Designing a minibinder against Cerasicoccus gluconokinase

A site made of a strand, a helix and acidic loops poses a mixed chemical problem: backbone groups need hydrogen-bond partners, nonpolar side chains need cover, and carboxylates need water or a countercharge. Gluconokinase from Cerasicoccus presents such a site to a 63-residue minibinder. All structures and binding effects described here are computed, and none is measured.

Target sequence: MRPALIIGGVCLTGKTTLAHVIQKQANFRVEVIEGDELHTAVAIAKMRAGLPLNEDDREAWRSRIGVRIAQRPSDRLRVITCSALTRFTRDTLRSHGDCQFVFLTIPRALAELRATYRLMAEDEHFFQPAKYASLLDGQYRDLQIPNETETDCQVFDAEAIDADTIASLCLQDLRSD

Starting binder: MTKEELERHKFRYRVFAHLKDGKRTFAIFNATLAEAPSKVAELERAYKNKEGKNFARVEVERI

This is the structural model for those sequences.
Amino acid sequence: MRPALIIGGVCLTGKTTLAHVIQKQANFRVEVIEGDELHTAVAIAKMRAGLPLNEDDREAWRSRIGVRIAQRPSDRLRVITCSALTRFTRDTLRSHGDCQFVFLTIPRALAELRATYRLMAEDEHFFQPAKYASLLDGQYRDLQIPNETETDCQVFDAEAIDADTIASLCLQDLRSD
Amino acid sequence: MTKEELERHKFRYRVFAHLKDGKRTFAIFNATLAEAPSKVAELERAYKNKEGKNFARVEVERI
């Protein structure tokens, strides 16, 4: 059984892009699971309106991701996109099954610039750039980049390192278990 | 630690990429002693390709 690969990082870091590049490069089956699609309908509506999630919303979300982690298919790797910004969230995901993390960082200024040009989120509906300012402030305030004590985590600057290189490095590490 | 255990052990590495404009960035990855040089080389190539003439050097530390 393979551990679930969790791709973490703030909004707009390119988690989904990396997930699909991993799927393309792998010589085995990869199932991509978009963690944002596992929020409750109420939580999705709040995020689209720029409203904060409460702890019940976050707990429901972590639990729904946990269900997918607890599934242990023998024939595929699960790659799950999930911001996983805090040590608490990462530990909660770990409690549901074996996880490996790849955490993507970008400078806050780049995230803010990408938010300004958020026309490419059409599958999630067009968002107003001003609404991202509050979301990004909250995410960077909460951000706990994995440190050396989280030995199941790799960390990459996604501005500096392209997705093909990160995927290559991730796939090498996944074969160790 | 036996020789066999040491050879299979995944160490954690931090690679800093130093840029000529004074900025730097980093990556953290896992590797055995044997794997580490090739992963560092792959990262260095990526940083050189991205930064061009602004790339100065990498610095590697085991953490």
């Amino acid at each position: 059984m393979r551990p679930a690969l969790i791709i973490g990082g703030v909004c707009l870091t390119g988690k989904t892009t990396l997930a699909h590049v991993i799927q393309k490069q792998a010589n085995f089956r990869v199932e991509v699971i978009e963690g944002d699609e596992l929020h409750t309908a109420v939580a999705i509506a709040k995020m689209r309106a720029g409203l904060p999630l409460n702890e019940d919303d976050r707990e429901a979300w972590r639990s729904r991701i946990g269900v997918r982690i607890a599934q242990r298919p023998s024939d595929r790797l699960r790659v799950i996109t999930c911001s996983a910004l805090t040590r608490f969230t990462r530990d909660t995901l770990r409690s549901h099954g074996d996880c490996q993390f790849v955490f993507l960082t970008i400078p806050r200024a780049l995230a803010e610039l990408r938010a300004t040009y958020r026309l490419m989120a059409e599958d999630e509906h067009f968002f107003q750039p001003a609404k991202y300012a509050s979301l990004l402030d909250g995410q960077y305030r909460d951000l706990q980049i994995p440190n050396e004590t989280e030995t199941d985590c790799q960390v990459f600057d996604a501005e500096a390192i392209d997705a093909d290189t990160i995927a290559s490095l991730c796939l090498q590490d996944l074969r160790s278990d | 630690m036996t020789k066999e255990e040491l050879e299979r052990h995944k160490f954690r590495y931090r690679v800093f990429a130093h840029l000529k404009d004074g900025k730097r960035t980093f990556a953290i990855f896992n590797a055995t002693l044997a794997e580490a040089p090739s992963k560092v080389a792959e990262l260095e190539r990526a940083y050189k390709n991205k930064e061009g003439k602004n790339f100065a050097r990498v610095e590697v530390e085991r953490i």

At the start, the binder's second strand pairs with the target through the backbone of I28, which hydrogen-bonds to target V155. Its second helix lays L43 against target F156, I161 and L169, while R12, on its first strand, reaches the backbone of target E150 and C153. Each round alters the parent sequence, meaning the best design so far.

Round 1. Grafting N30E onto the parent sequence greatly loosens its predicted grip on the target. N30, on the second strand, only brushes target T151, Q154 and D173, and the variant cannot be placed reliably. A new carboxylate near target D173 may be repelled.

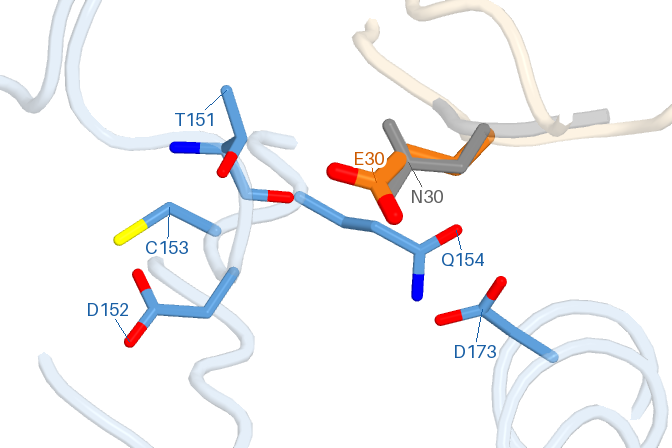
N30E laid onto the parent's pose near target T151, Q154 and D173, with the old side chain gray, the new one orange and target residues blue. Dashes in these pictures mark polar contacts in a single prediction; some don't hold up in repeat predictions, and the text doesn't count them.

Round 2. The model suggests that N30S/K39E/L43F leaves affinity far lower than before. In the parent, K39 lies against target L169 and Q172, and L43 covers the nonpolar patch. Charge reversal or added bulk could disturb this helix face, but no dependable complex emerges, and the effects cannot be separated from that of N30S.

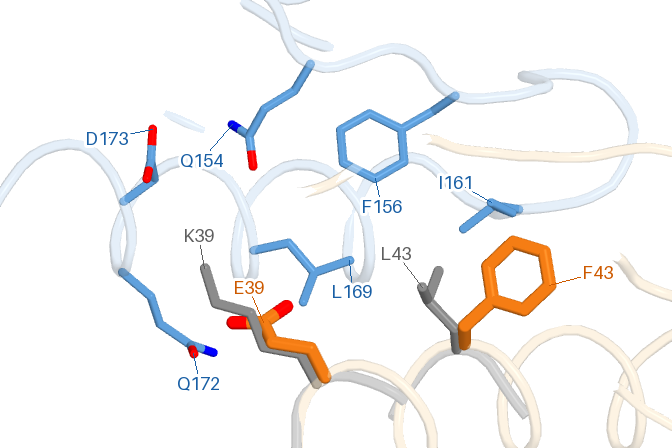
L43F and K39E laid onto the parent's pose, with target F156, I161, L169 and Q172.

Round 3. Applied to the parent sequence, R12L/K39E/E42D is predicted to disfavor binding strongly. Leucine cannot make the side-chain hydrogen bonds of R12, and aspartate may fall short of target S168 and Q172, the partners of E42. With K39 also reversed and the variant's placement uncertain, the cause stays open.

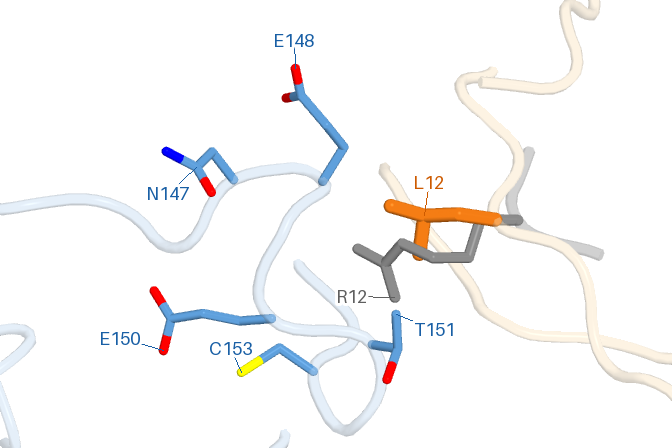
R12L beside target E150, T151 and C153.

Round 4. The computed affinity conferred by I28Y/F29R/E42R trails far behind that of the parent sequence. The substitutions enlarge I28 beside target V155, put a charge where F29 grazes target Q154 and F156, and reverse the charge of E42. Any of these might explain why no trustworthy binding geometry is found.

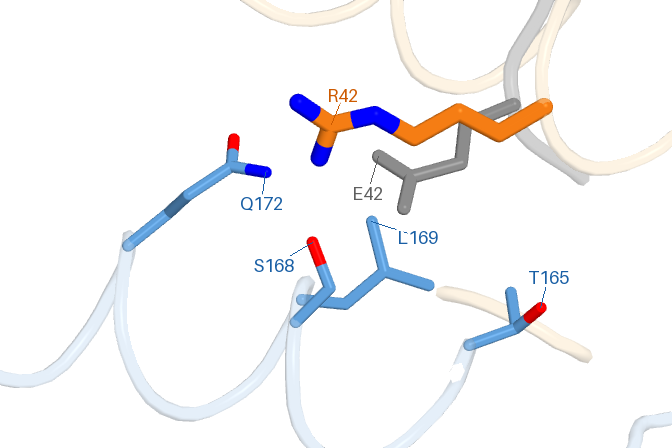
E42R laid onto the parent's pose, with target T165, S168, L169 and Q172.

Round 5. In the model, N49R seems favorable to binding. N49, on the second helix, has no lasting partner, whereas arginine forms a salt bridge with target D162 and a hydrogen bond to T165. Its reach and charge apparently outweigh the loss of packing between binder E42 and target T165. N49R is carried forward.

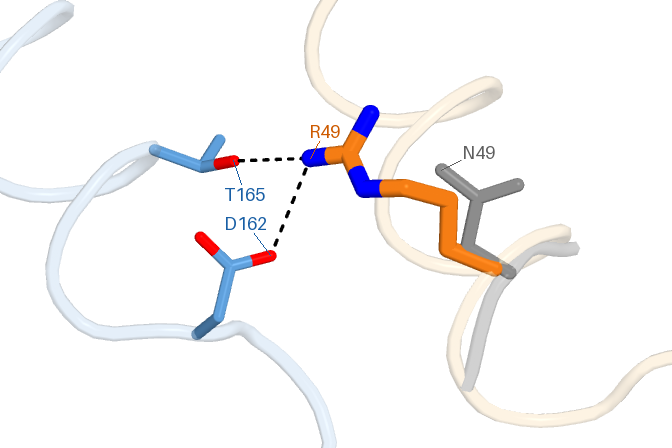
N49R with target D162 and T165.

Round 6. D21N/F26V/N54D yields a much tighter predicted binder. F26 by now only skims target V155 and D157, while V26 pairs its backbone with D157 and rests against D157 and A160. Binder T25 gives up its contacts with target D157. Valine's preference for strands may help, and neither loop position, 21 or 54, holds a steady contact, but this round isolates no single substitution. All three join the parent sequence.

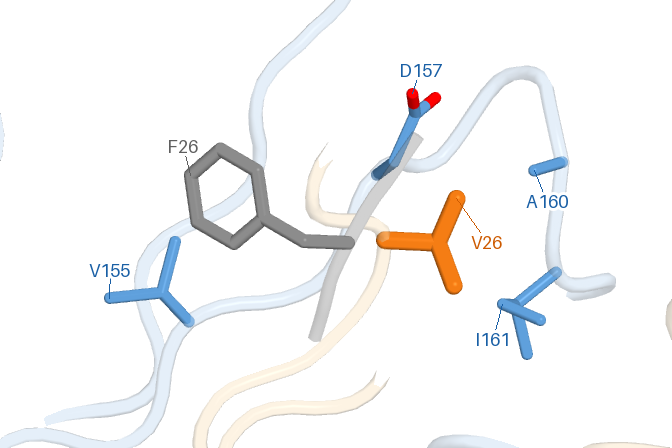
F26V with target V155, D157 and A160.

Round 7. Introducing I28D sharply weakens the binder's modelled grip. I28 supplies both backbone pairing and nonpolar contact with target V155, and the variant finds no convincing position. Aspartate, charged and a poor strand former, probably serves neither role well.

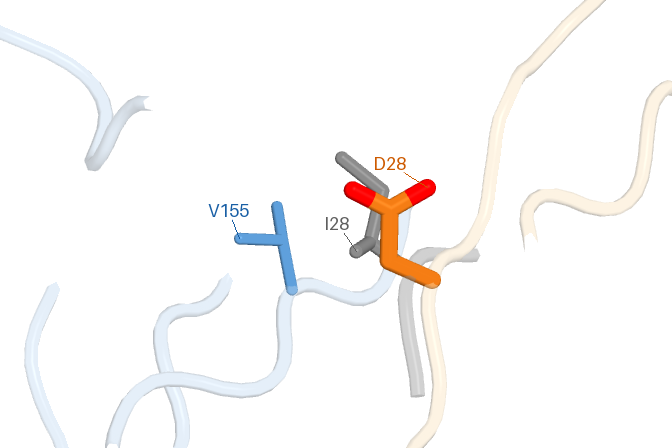
I28D laid onto the parent's pose beside target V155.

Round 8. The model suggests that R12W/F29S/K50W leaves affinity much lower. In the parent, R12 bonds to the backbone of target T151 and C153, F29 leans on target Q154, and K50 lies along target E159 and A160. The new arrangement is unresolved, though removing positive charges near acidic loops is a plausible cost.

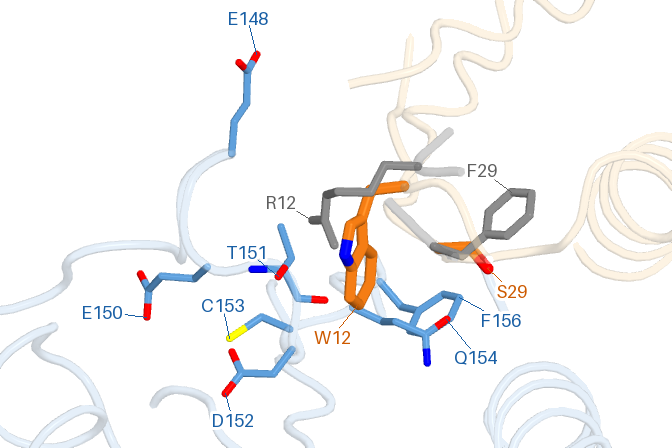
R12W and F29S laid onto the parent's pose, with target T151, C153 and Q154.

Round 9. Applied to the parent sequence, R12E/A27Q/N30L heavily disfavors computed binding. Glutamate cannot donate the hydrogen bonds of R12, glutamine may crowd target F156 where A27 fits, and leucine cannot keep the bond that N30 now makes to the backbone of target T151. Without a reliable structure, these remain inferences.

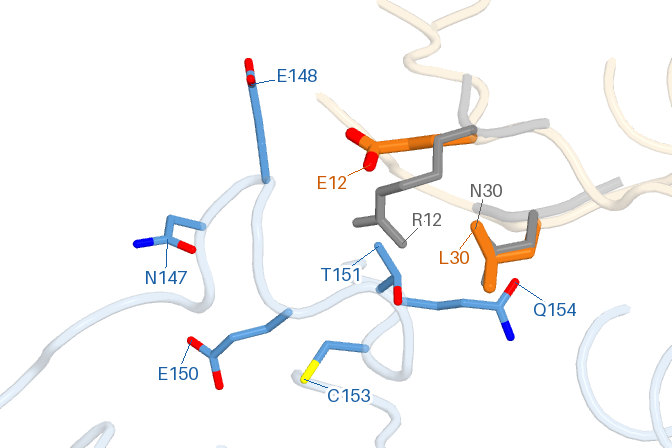
R12E and N30L laid onto the parent's pose, with target T151, C153 and Q154.

Round 10. The predicted affinity conferred by V26F/V58I/E61R falls far below that of the parent sequence. Restored phenylalanine contacts target V155 but loses the backbone pairing with D157 and the contact with A160. Positions 58 and 61, on the third strand, have no steady contact before or after. Together with round 6, this points to position 26 without isolating it.

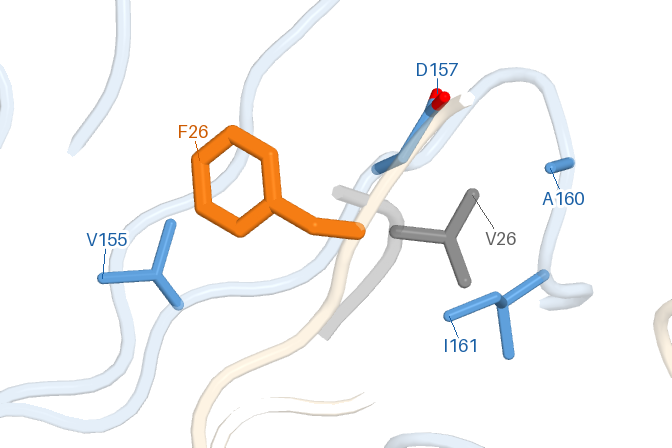
V26F with target V155, D157 and A160.

Round 11. I28Y, placed alone in the parent sequence, seems highly unfavorable to predicted binding. The pairing with target V155 gives way to an uncertain placement, perhaps because the ring is too bulky there. This substitution could by itself have accounted for round 4.

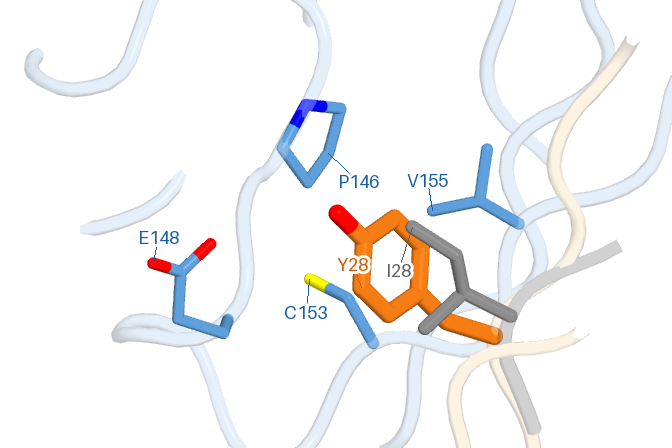
I28Y with target P146, E148, C153 and V155.

Round 12. L43F, applied to this binder, yields a much looser binder in the model. Phenylalanine touches target F156, I161 and L169 just as leucine does, so the contacts do not explain the loss. A rigid ring may simply fit the patch less well.

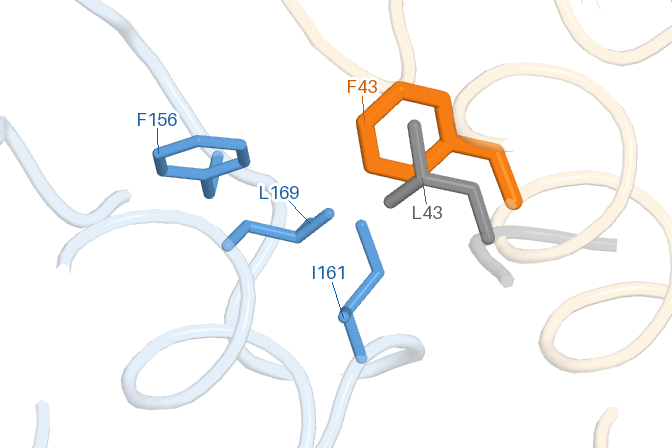
L43F against target F156, I161 and L169.

Round 13. Grafting R24Y/V26R/K50Y onto the parent sequence greatly loosens its expected grip. The binder shifts: position 26 leaves target D157 and A160 for N147 and E148, Y24 grazes target E148, and position 50 moves from target E159 and A160 to T165, S168 and L169. Binder L43 also loses target F156. The new contacts apparently do not repay those given up.

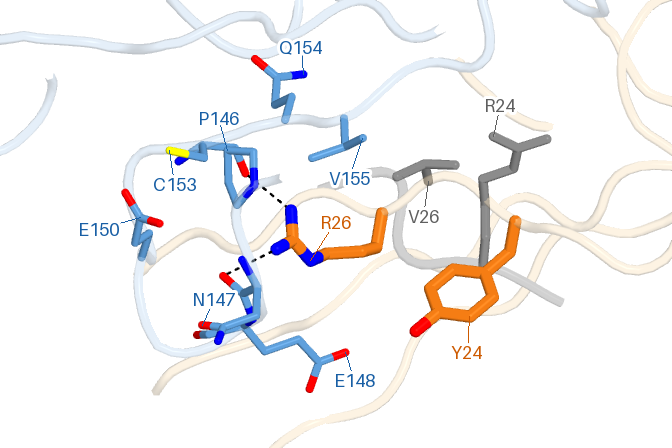
V26R and R24Y near target N147 and E148, with the old binder laid onto the new pose.

Round 14. The model suggests that E51Y leaves affinity higher than before. E51, on the second helix, has no stable partner, while tyrosine settles against target A160. Added nonpolar contact and less negative charge near an acidic loop may both help. Binder V26 loses its backbone bond to target D157, but T25 bonds to that residue again, and binder F29 moves onto target F156. E51Y is kept.

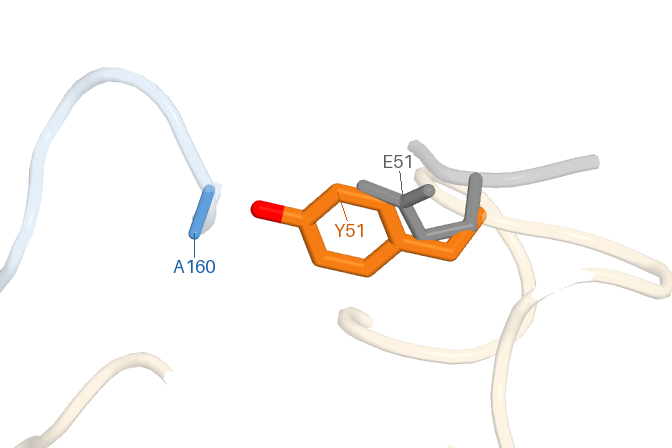
E51Y beside target A160.

Round 15. Applied to the new parent sequence, I28E is computed to disfavor binding. Glutamate keeps the backbone bond to target V155 but loses the packing against it. With aspartate and tyrosine also faring poorly, this position seems to need a compact nonpolar side chain.

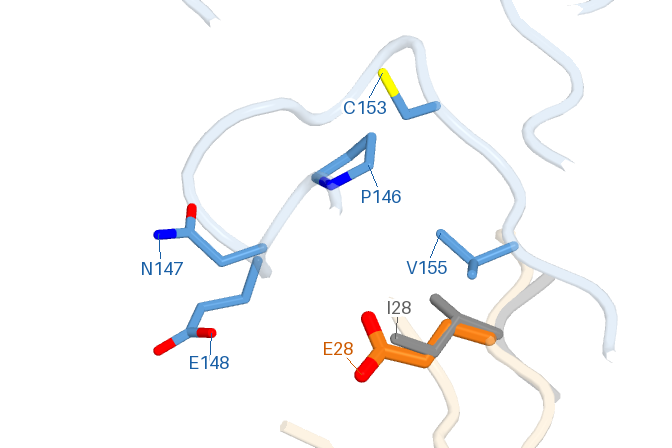
I28E with target E148, C153 and V155.

Round 16. The predicted affinity conferred by K10R roughly equals that of the parent sequence. Either loop residue forms a salt bridge with target D173, and arginine's extra packing there brings no evident gain. The charge is probably what matters, and K10 stays.

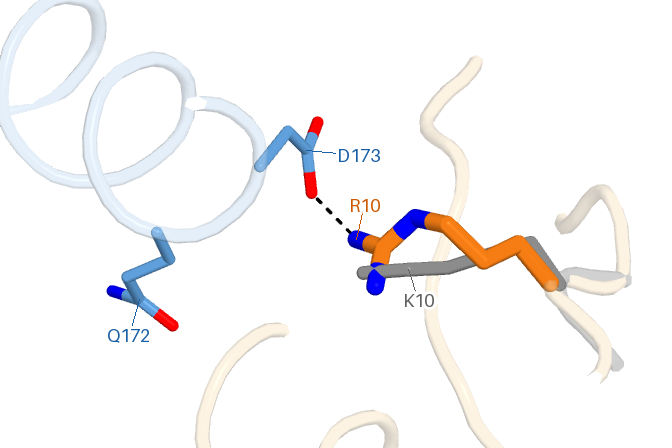
K10R with target Q172 and D173.

Round 17. In the model, F29V/Y47E/Y51E seems unfavorable to binding. V29 still touches target F156 and E47 still touches target I161, but positions 47 and 51 both lose target A160. Replacing rings with carboxylates beside an acidic loop is a likely cost, and the return of the bond between binder V26 and target D157 does not offset the changes.

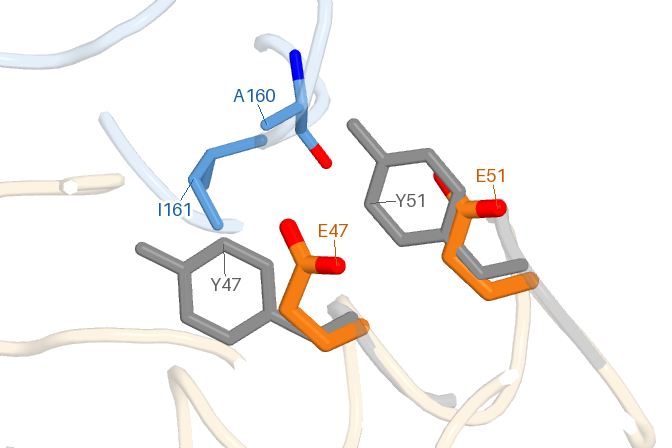
Y47E and Y51E with target A160 and I161.

The best design is that of round 14, which carries D21N/F26V/N49R/E51Y/N54D and is predicted to bind far better than the start.

Final binder: MTKEELERHKFRYRVFAHLKNGKRTVAIFNATLAEAPSKVAELERAYKRKYGKDFARVEVERI

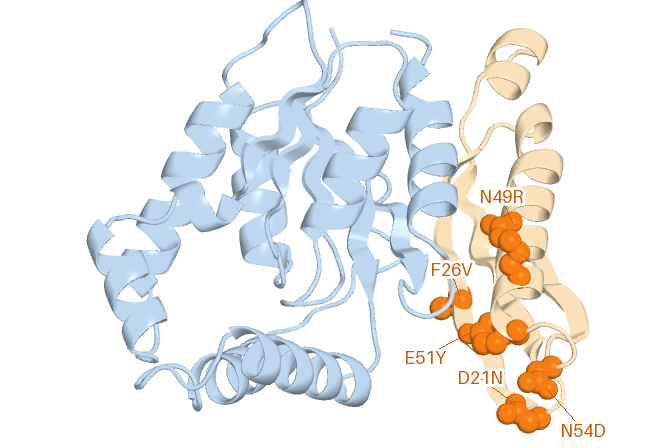
The final complex, with the target pale blue, the binder pale orange and side chains that differ from the start as orange spheres.

The predictions favor a binder strand paired with the target's, with isoleucine at 28 against target V155 and with A27 and F29 against target F156. Designs with valine at 26 fare better than those with phenylalanine or arginine, although its backbone bond is not essential. On the helix, they favor leucine at 43 over the nonpolar patch, tyrosines at 47 and 51 by target A160, and arginine at 49 reaching target D162.

Around this core, the favored design sets K10 and K39 against target D173 and R14 against target E148, and keeps the hydrogen bonds of R12, N30 and E42, though most of these are never tested alone. The predictions argue against acids at binder positions 28, 30 and 51, and against aromatic bulk at 28 and 43.